# Reading an antibody interface on a DUF2116 protein

The surface this antibody Fv covers combines strands, neighboring loops and part of a helix, with charged side chains scattered among nonpolar ones. It belongs to a DUF2116 family Zn-ribbon domain-containing protein.

Target: MSTEERTCLECDTPLRGRMDQKFCSDQCRNSYHNRMNSDANKLMRNINNALRKNRRILAELNPDGKARVRRDVLARKGFNFNYYTNIYQTKSGTTYYFCYDQGYIISDEKYFTLVKKEEYID

Starting heavy and light chains: VH: EVKLVESGGDLVKPGGSLKLSCAASGFTFSDYPMSWVRQTPDKRLEWVATIDYDGDSTYYPDSVKGRFTISRDNAKNTLYLQIDSLKSEDTAIYFCARLYSMTYFDYWGQGTSVTVSS VL: DIVMTQSPATLSVTPGDRVSLSCRASQTVEDWLHWYQQKSHESPRLLIKFASTLQSGIPSRFSGSGSGSDFTLSINSVEPEDVGVYYCQNSKSLLQTFGGGTKLEIK

Predicted structure:
Amino acid sequence: MSTEERTCLECDTPLRGRMDQKFCSDQCRNSYHNRMNSDANKLMRNINNALRKNRRILAELNPDGKARVRRDVLARKGFNFNYYTNIYQTKSGTTYYFCYDQGYIISDEKYFTLVKKEEYID
Amino acid sequence: EVKLVESGGDLVKPGGSLKLSCAASGFTFSDYPMSWVRQTPDKRLEWVATIDYDGDSTYYPDSVKGRFTISRDNAKNTLYLQIDSLKSEDTAIYFCARLYSMTYFDYWGQGTSVTVSS
Amino acid sequence: DIVMTQSPATLSVTPGDRVSLSCRASQTVEDWLHWYQQKSHESPRLLIKFASTLQSGIPSRFSGSGSGSDFTLSINSVEPEDVGVYYCQNSKSLLQTFGGGTKLEIK
Repeated sequence: MSTEERTCLECDTPLRGRMDQKFCSDQCRNSYHNRMNSDANKLMRNINNALRKNRRILAELNPDGKARVRRDVLARKGFNFNYYTNIYQTKSGTTYYFCYDQGYIISDEKYFTLVKKEEYID
Repeated sequence: EVKLVESGGDLVKPGGSLKLSCAASGFTFSDYPMSWVRQTPDKRLEWVATIDYDGDSTYYPDSVKGRFTISRDNAKNTLYLQIDSLKSEDTAIYFCARLYSMTYFDYWGQGTSVTVSS
Repeated sequence: DIVMTQSPATLSVTPGDRVSLSCRASQTVEDWLHWYQQKSHESPRLLIKFASTLQSGIPSRFSGSGSGSDFTLSINSVEPEDVGVYYCQNSKSLLQTFGGGTKLEIK
């Protein structure tokens, strides 16, 4: 940024004053930070909602603690394959994906094996 | 209450063909994989076909592969088994069974009898 | 194919006896092993799923144990209504196989 183009981060009004000044007023500073905090909280809530939904789907399909289900069944129920809380890799190279206490292994192109955390953590 | 009712069993000659049906009620048929399991006269149980919920994936043991065709009509809540090139060893009671998550058979019909005799 | 072998072929017992029925797999099936009961003139009924989990509605005198390739179905106090044939079934893969069955009789 050239020094002649410095503007307020919230309202884009030209700034005069210190070179480290970011806002033209306290009102703009407060509005900017309130908006940014709201966006971050919404993002975190959306991710948490997806993770909770994922857990509910896995639990519904796996009442016995072990099941074999199609990938497209998970997809039709709204499972989001981008979100899990953690993974665990065994010595043999098997990767478990967990949404909290409900997990899965990708068994092949069509099927996932569903598990509960206690059965596969040594 | 889950109910499975088989029909279409008959006396047939070797080399013939037969189509079995299974009417399902008491559950959402299109949510479940379905299977046929037969019981031979010596009381042995043999799984002979599985079809996934959508009808696109089918599985058979080698003993019947190429001769047996499982199908389903989810709009009619009906499972089918087409049996071609019938052999004497196909003589059995054929059960329709609901499969839980491609693992165990949690509900069974009463069976339909197929006899292959000259 | 995984071969399931059940023994004994027939077991004759007195009501109240504790009995054990064996099922052996030709290769490991881990705990993908299920047990069924078939009474005379009836269809099979699921008793035990995943080696040891009792199906809803099955009496608590039935239990299952084992993993890998050796499995046991136990009845801790046999009742006359338990007469029938008992089958094990593996679901380790999508290709299902049953054992030959054990016939339970009451003297």

Numbering runs sequentially along each chain. All structures and binding effects here are computed, and only experiments could confirm them. Each variant is compared with the working design, the best so far.

## The strand around target A67

Problem: What does heavy S101D with light W32F do?

Solution: Predicted affinity decreases sharply. In the starting design, heavy S101 rests against target A67, and light W32 covers target K66, R68 and T113. The variant has no reliable pose. A charge beside alanine or a smaller ring could be responsible.

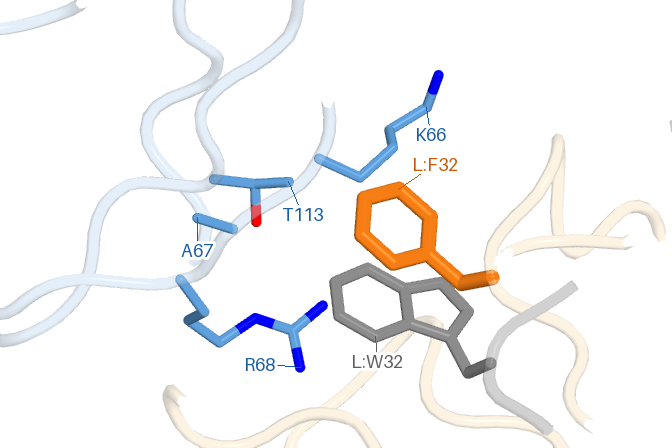
Light W32F beside target K66, A67, R68 and T113, with the old side chain gray, the new one orange and target residues blue. These views use one predicted model apiece and draw its polar contacts as dashes; the text follows the consensus of the predictions, so the two can differ.

Problem: How does heavy S57D with light W32E fare?

Solution: It is far inferior by the score. Heavy S57 originally hydrogen-bonds to target K110. Acids might seem suited to these basic neighbors, but no dependable pose emerges. Glutamate may be unable to replace the broad packing surface of light W32, though the mutations are not separated.

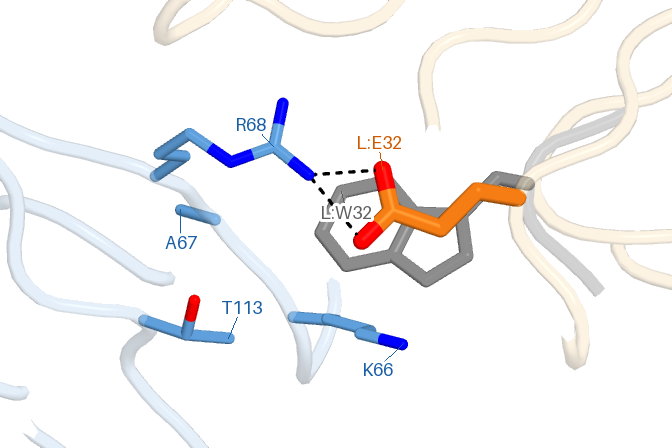
Light W32E with target K66, A67, R68 and T113.

## The helix beside target R70

Problem: What follows from heavy P33G/Y53F?

Solution: The pair is predicted to boost binding and enters the working design. In CDR-H2, heavy F53 keeps the packing on target R70 and V73 but gives up tyrosine's hydrogen bond to target D72. Heavy position 33, in CDR-H1, makes no lasting contact either way.

Elsewhere, heavy D56 gains a salt bridge to target K110, heavy S101 bonds to the target R68 backbone, and light D31 packs against target K66. The loops may have resettled, but neither mutation can be credited alone.

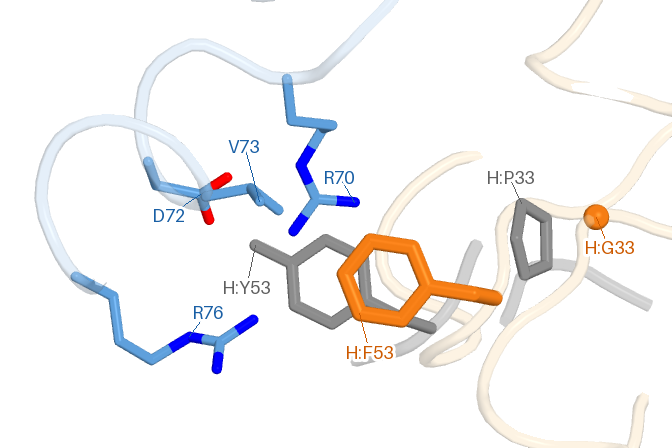
Heavy P33G/Y53F with target R70, D72, V73 and R76.

## The pockets around target R68 and R70

Problem: What is the effect of heavy S101V with light L94I?

Solution: Predicted affinity decreases. Heavy V101 retains the packing on target A67 and the backbone pairing with target R68, but lacks serine's additional hydrogen bond. In CDR-L3, light L94 lay against target R68 and Y111, whereas isoleucine only grazes R68. That thinner packing plausibly contributes.

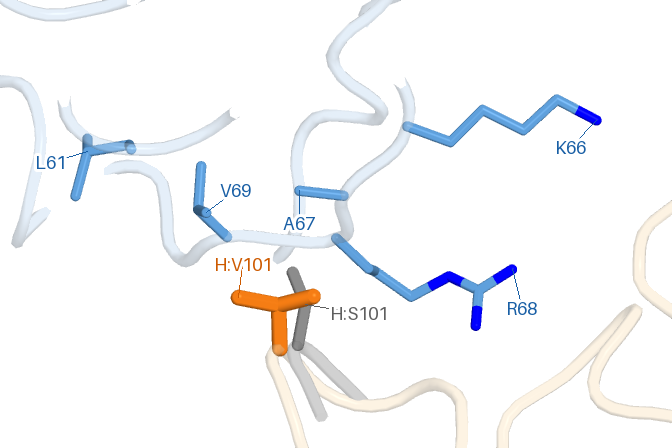
Heavy S101V with target L61, K66, A67, R68 and V69.

Problem: Where does light K92S leave the design?

Solution: Predicted affinity is essentially unchanged, and lysine stays. Both residues hydrogen-bond to target R68 through their backbone, which probably explains why the side chain matters little.

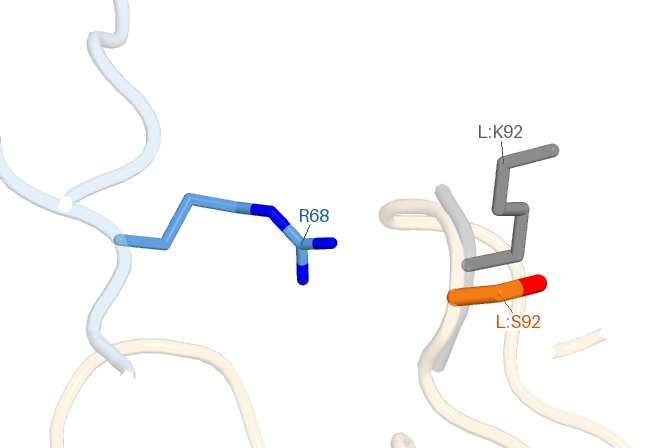
Light K92S with target R68.

Problem: How does heavy D52N with light S91L compare?

Solution: This variant is predicted to diminish binding greatly. Heavy D52 packs and forms a salt bridge with target R70 and hydrogen-bonds to target Y111, while light S91 offers a backbone bond to target R68. The variant's placement is uncertain. Neutral asparagine cannot form the salt bridge, but the leucine may also contribute.

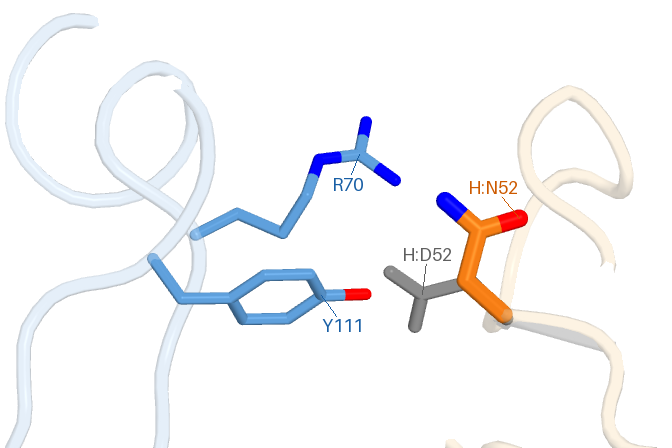
Heavy D52N, overlaid on the earlier design's pose, with target R70 and Y111.

Problem: What happens with heavy S101P and light W32Y?

Solution: By the score, the variant is markedly inferior, and its pose is unresolved. Proline lacks both serine's hydroxyl and a backbone NH, so it could disrupt hydrogen bonding between heavy position 101 and target R68. Tyrosine also offers less surface than light W32, which here covers target K66 and T113.

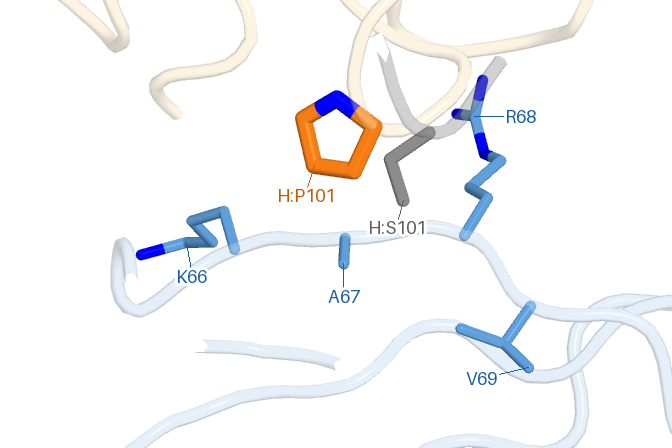
Heavy S101P with target K66, A67, R68 and V69.

Problem: What comes of heavy D52R/T103A?

Solution: Predicted affinity decreases steeply, and no trustworthy pose is found. Heavy T103 only brushes target R68, so the likelier cause is replacing heavy D52, the salt-bridge partner of target R70, with a bulky positive residue.

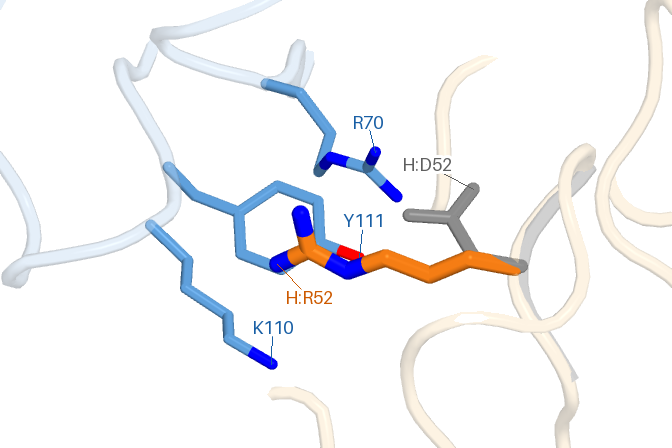
Heavy D52R, superimposed on the earlier design's pose, with target R70, K110 and Y111.

## CDR-H3 and the target's D64 loop

Problem: How does heavy Y100R/M102T perform?

Solution: It is about level by the score and is not kept. Heavy position 100 skims target P63 with either side chain. Heavy T102 keeps methionine's contacts with target R68 and adds a bond to its backbone, but leaves target Y111, which heavy Y59 now engages. Heavy Y104 gains packing on target D64, while heavy S101 loses a bond to target R68. These exchanges appear to cancel.

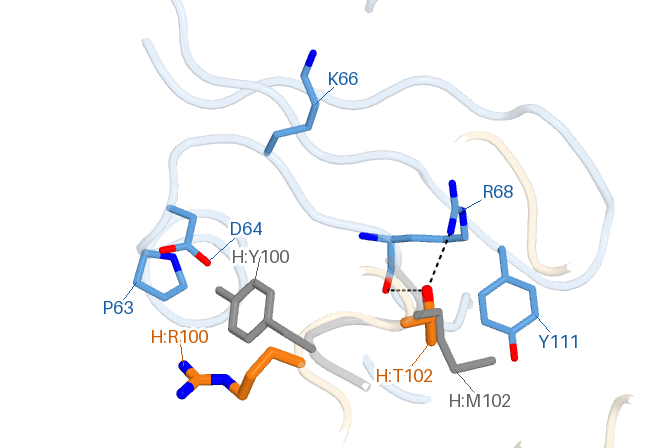
Heavy Y100R/M102T with target P63, D64, K66, R68 and Y111.

Problem: What does heavy S101T with light S91Y do?

Solution: Predicted affinity increases, and both mutations join the working design. Heavy T101 keeps the target A67 packing and R68 backbone pairing, and light Y91 keeps its backbone bond to target R68. New packing appears nearby: heavy T103 on target A67, heavy Y104 on target D64, and light W32 on target R68.

A snugger fit may explain the gain, though neither mutation is isolated. Like valine earlier, threonine loses serine's extra hydrogen bond, so that bond seems dispensable.

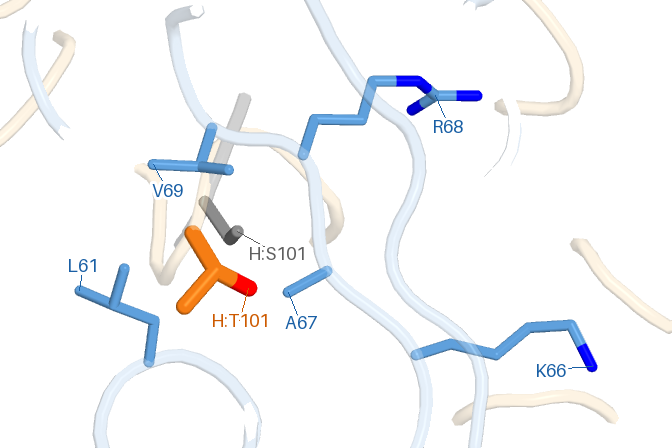
Heavy S101T with target L61, K66, A67, R68 and V69.

Problem: What results from heavy T103N/Y104L?

Solution: The pair is predicted to diminish binding severely. Heavy N103 trades packing on target A67 for a hydrogen bond to target R68. Heavy L104 loses tyrosine's packing and hydrogen bond with target D64. Heavy Y100 takes these over but leaves target P63, while heavy M102 and light F50 lose packing on target R68 and D64, respectively. The new bonds apparently cannot repay this loosening.

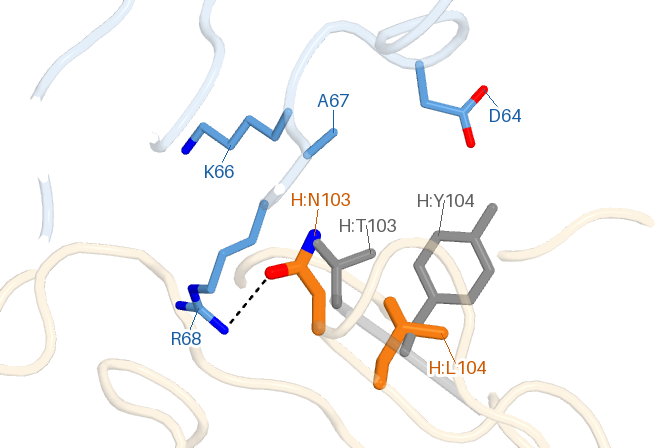
Heavy T103N/Y104L with target D64, K66, A67 and R68.

## The rim of the interface

Problem: What does heavy D54R change?

Solution: Predicted affinity decreases substantially. The aspartate forms a salt bridge with target R70. Arginine packs there and pairs with target D72 instead, but brings positive charge close to target R70 and R76. The lost bridge and added repulsion probably outweigh the new pairing.

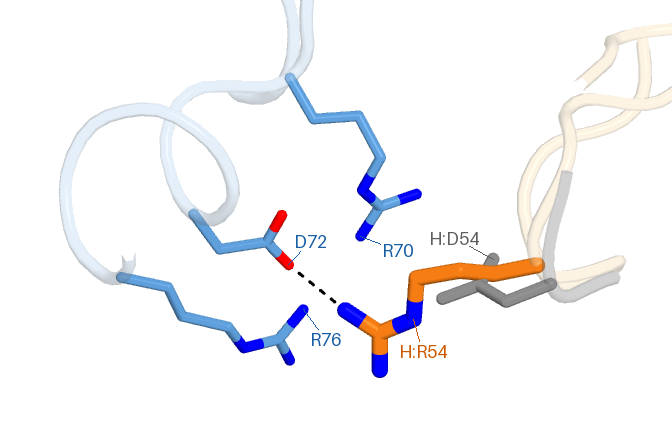
Heavy D54R with target R70, D72 and R76.

Problem: How does light D31S fare?

Solution: Predicted affinity holds roughly steady, so aspartate remains. In CDR-L1, a hydrogen bond to target K66 replaces the salt bridge and packing, suggesting that a neutral polar partner suffices.

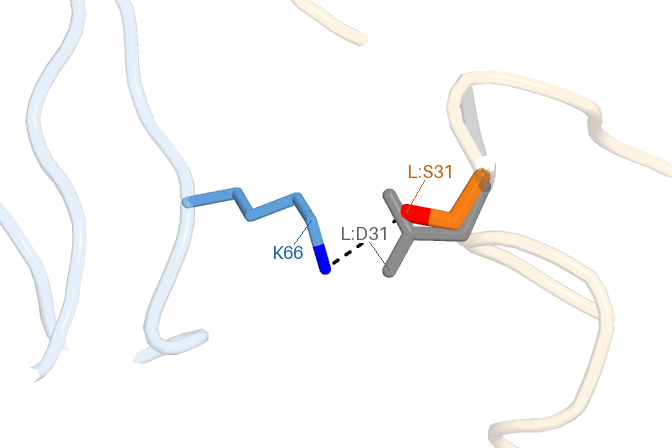
Light D31S with target K66.

Problem: What is the effect of light L94W?

Solution: It is superior by the score and becomes the working design. Tryptophan contacts target R68 and Y111, as leucine did, while heavy M102 stops packing on target Y111. The contacts alone do not explain the gain, but a broad ring may fit better against arginine and tyrosine.

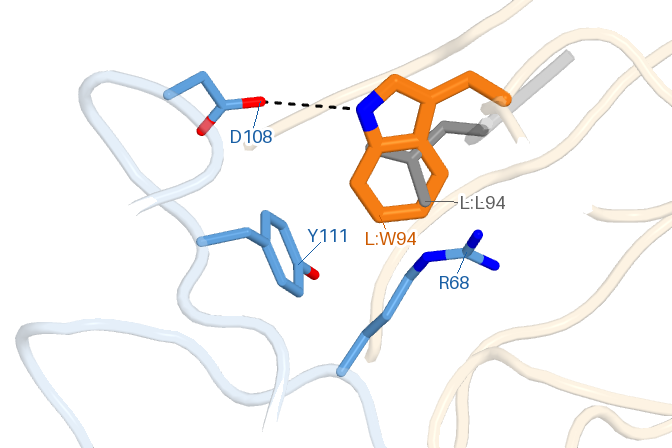
Light L94W with target R68, D108 and Y111.

## What the target wants

The best design carries heavy P33G/Y53F/S101T and light S91Y/L94W. It is far superior to the start by the score, with a confidently modelled interface.

Final chains: VH: EVKLVESGGDLVKPGGSLKLSCAASGFTFSDYGMSWVRQTPDKRLEWVATIDFDGDSTYYPDSVKGRFTISRDNAKNTLYLQIDSLKSEDTAIYFCARLYTMTYFDYWGQGTSVTVSS VL: DIVMTQSPATLSVTPGDRVSLSCRASQTVEDWLHWYQQKSHESPRLLIKFASTLQSGIPSRFSGSGSGSDFTLSINSVEPEDVGVYYCQNYKSWLQTFGGGTKLEIK

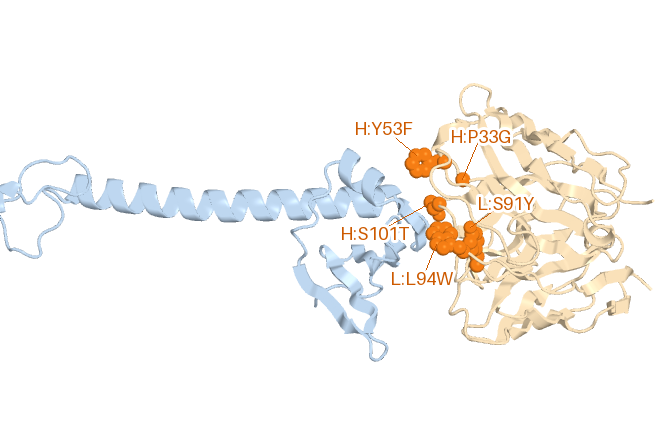
The final complex, with the target pale blue, the binder pale orange and side chains that differ from the start as orange spheres.

The predictions favor acids at heavy 52, 54 and 56 around target R70, with a ring at heavy 53 against target V73. Target R68 is held by backbone bonds from heavy 101 and 102 and light 91 and 92, flanked by tryptophans at light 32 and 94. Threonines at heavy 101 and 103 suit target A67, and tyrosine at heavy 104 suits target D64. Light 31 and 92 tolerate serine.

The clearest thing to avoid is positive charge at heavy 54. Paired mutations also caution against replacing heavy D52, shrinking light W32, putting aspartate or proline at heavy 101, or changing heavy T103 and Y104 together.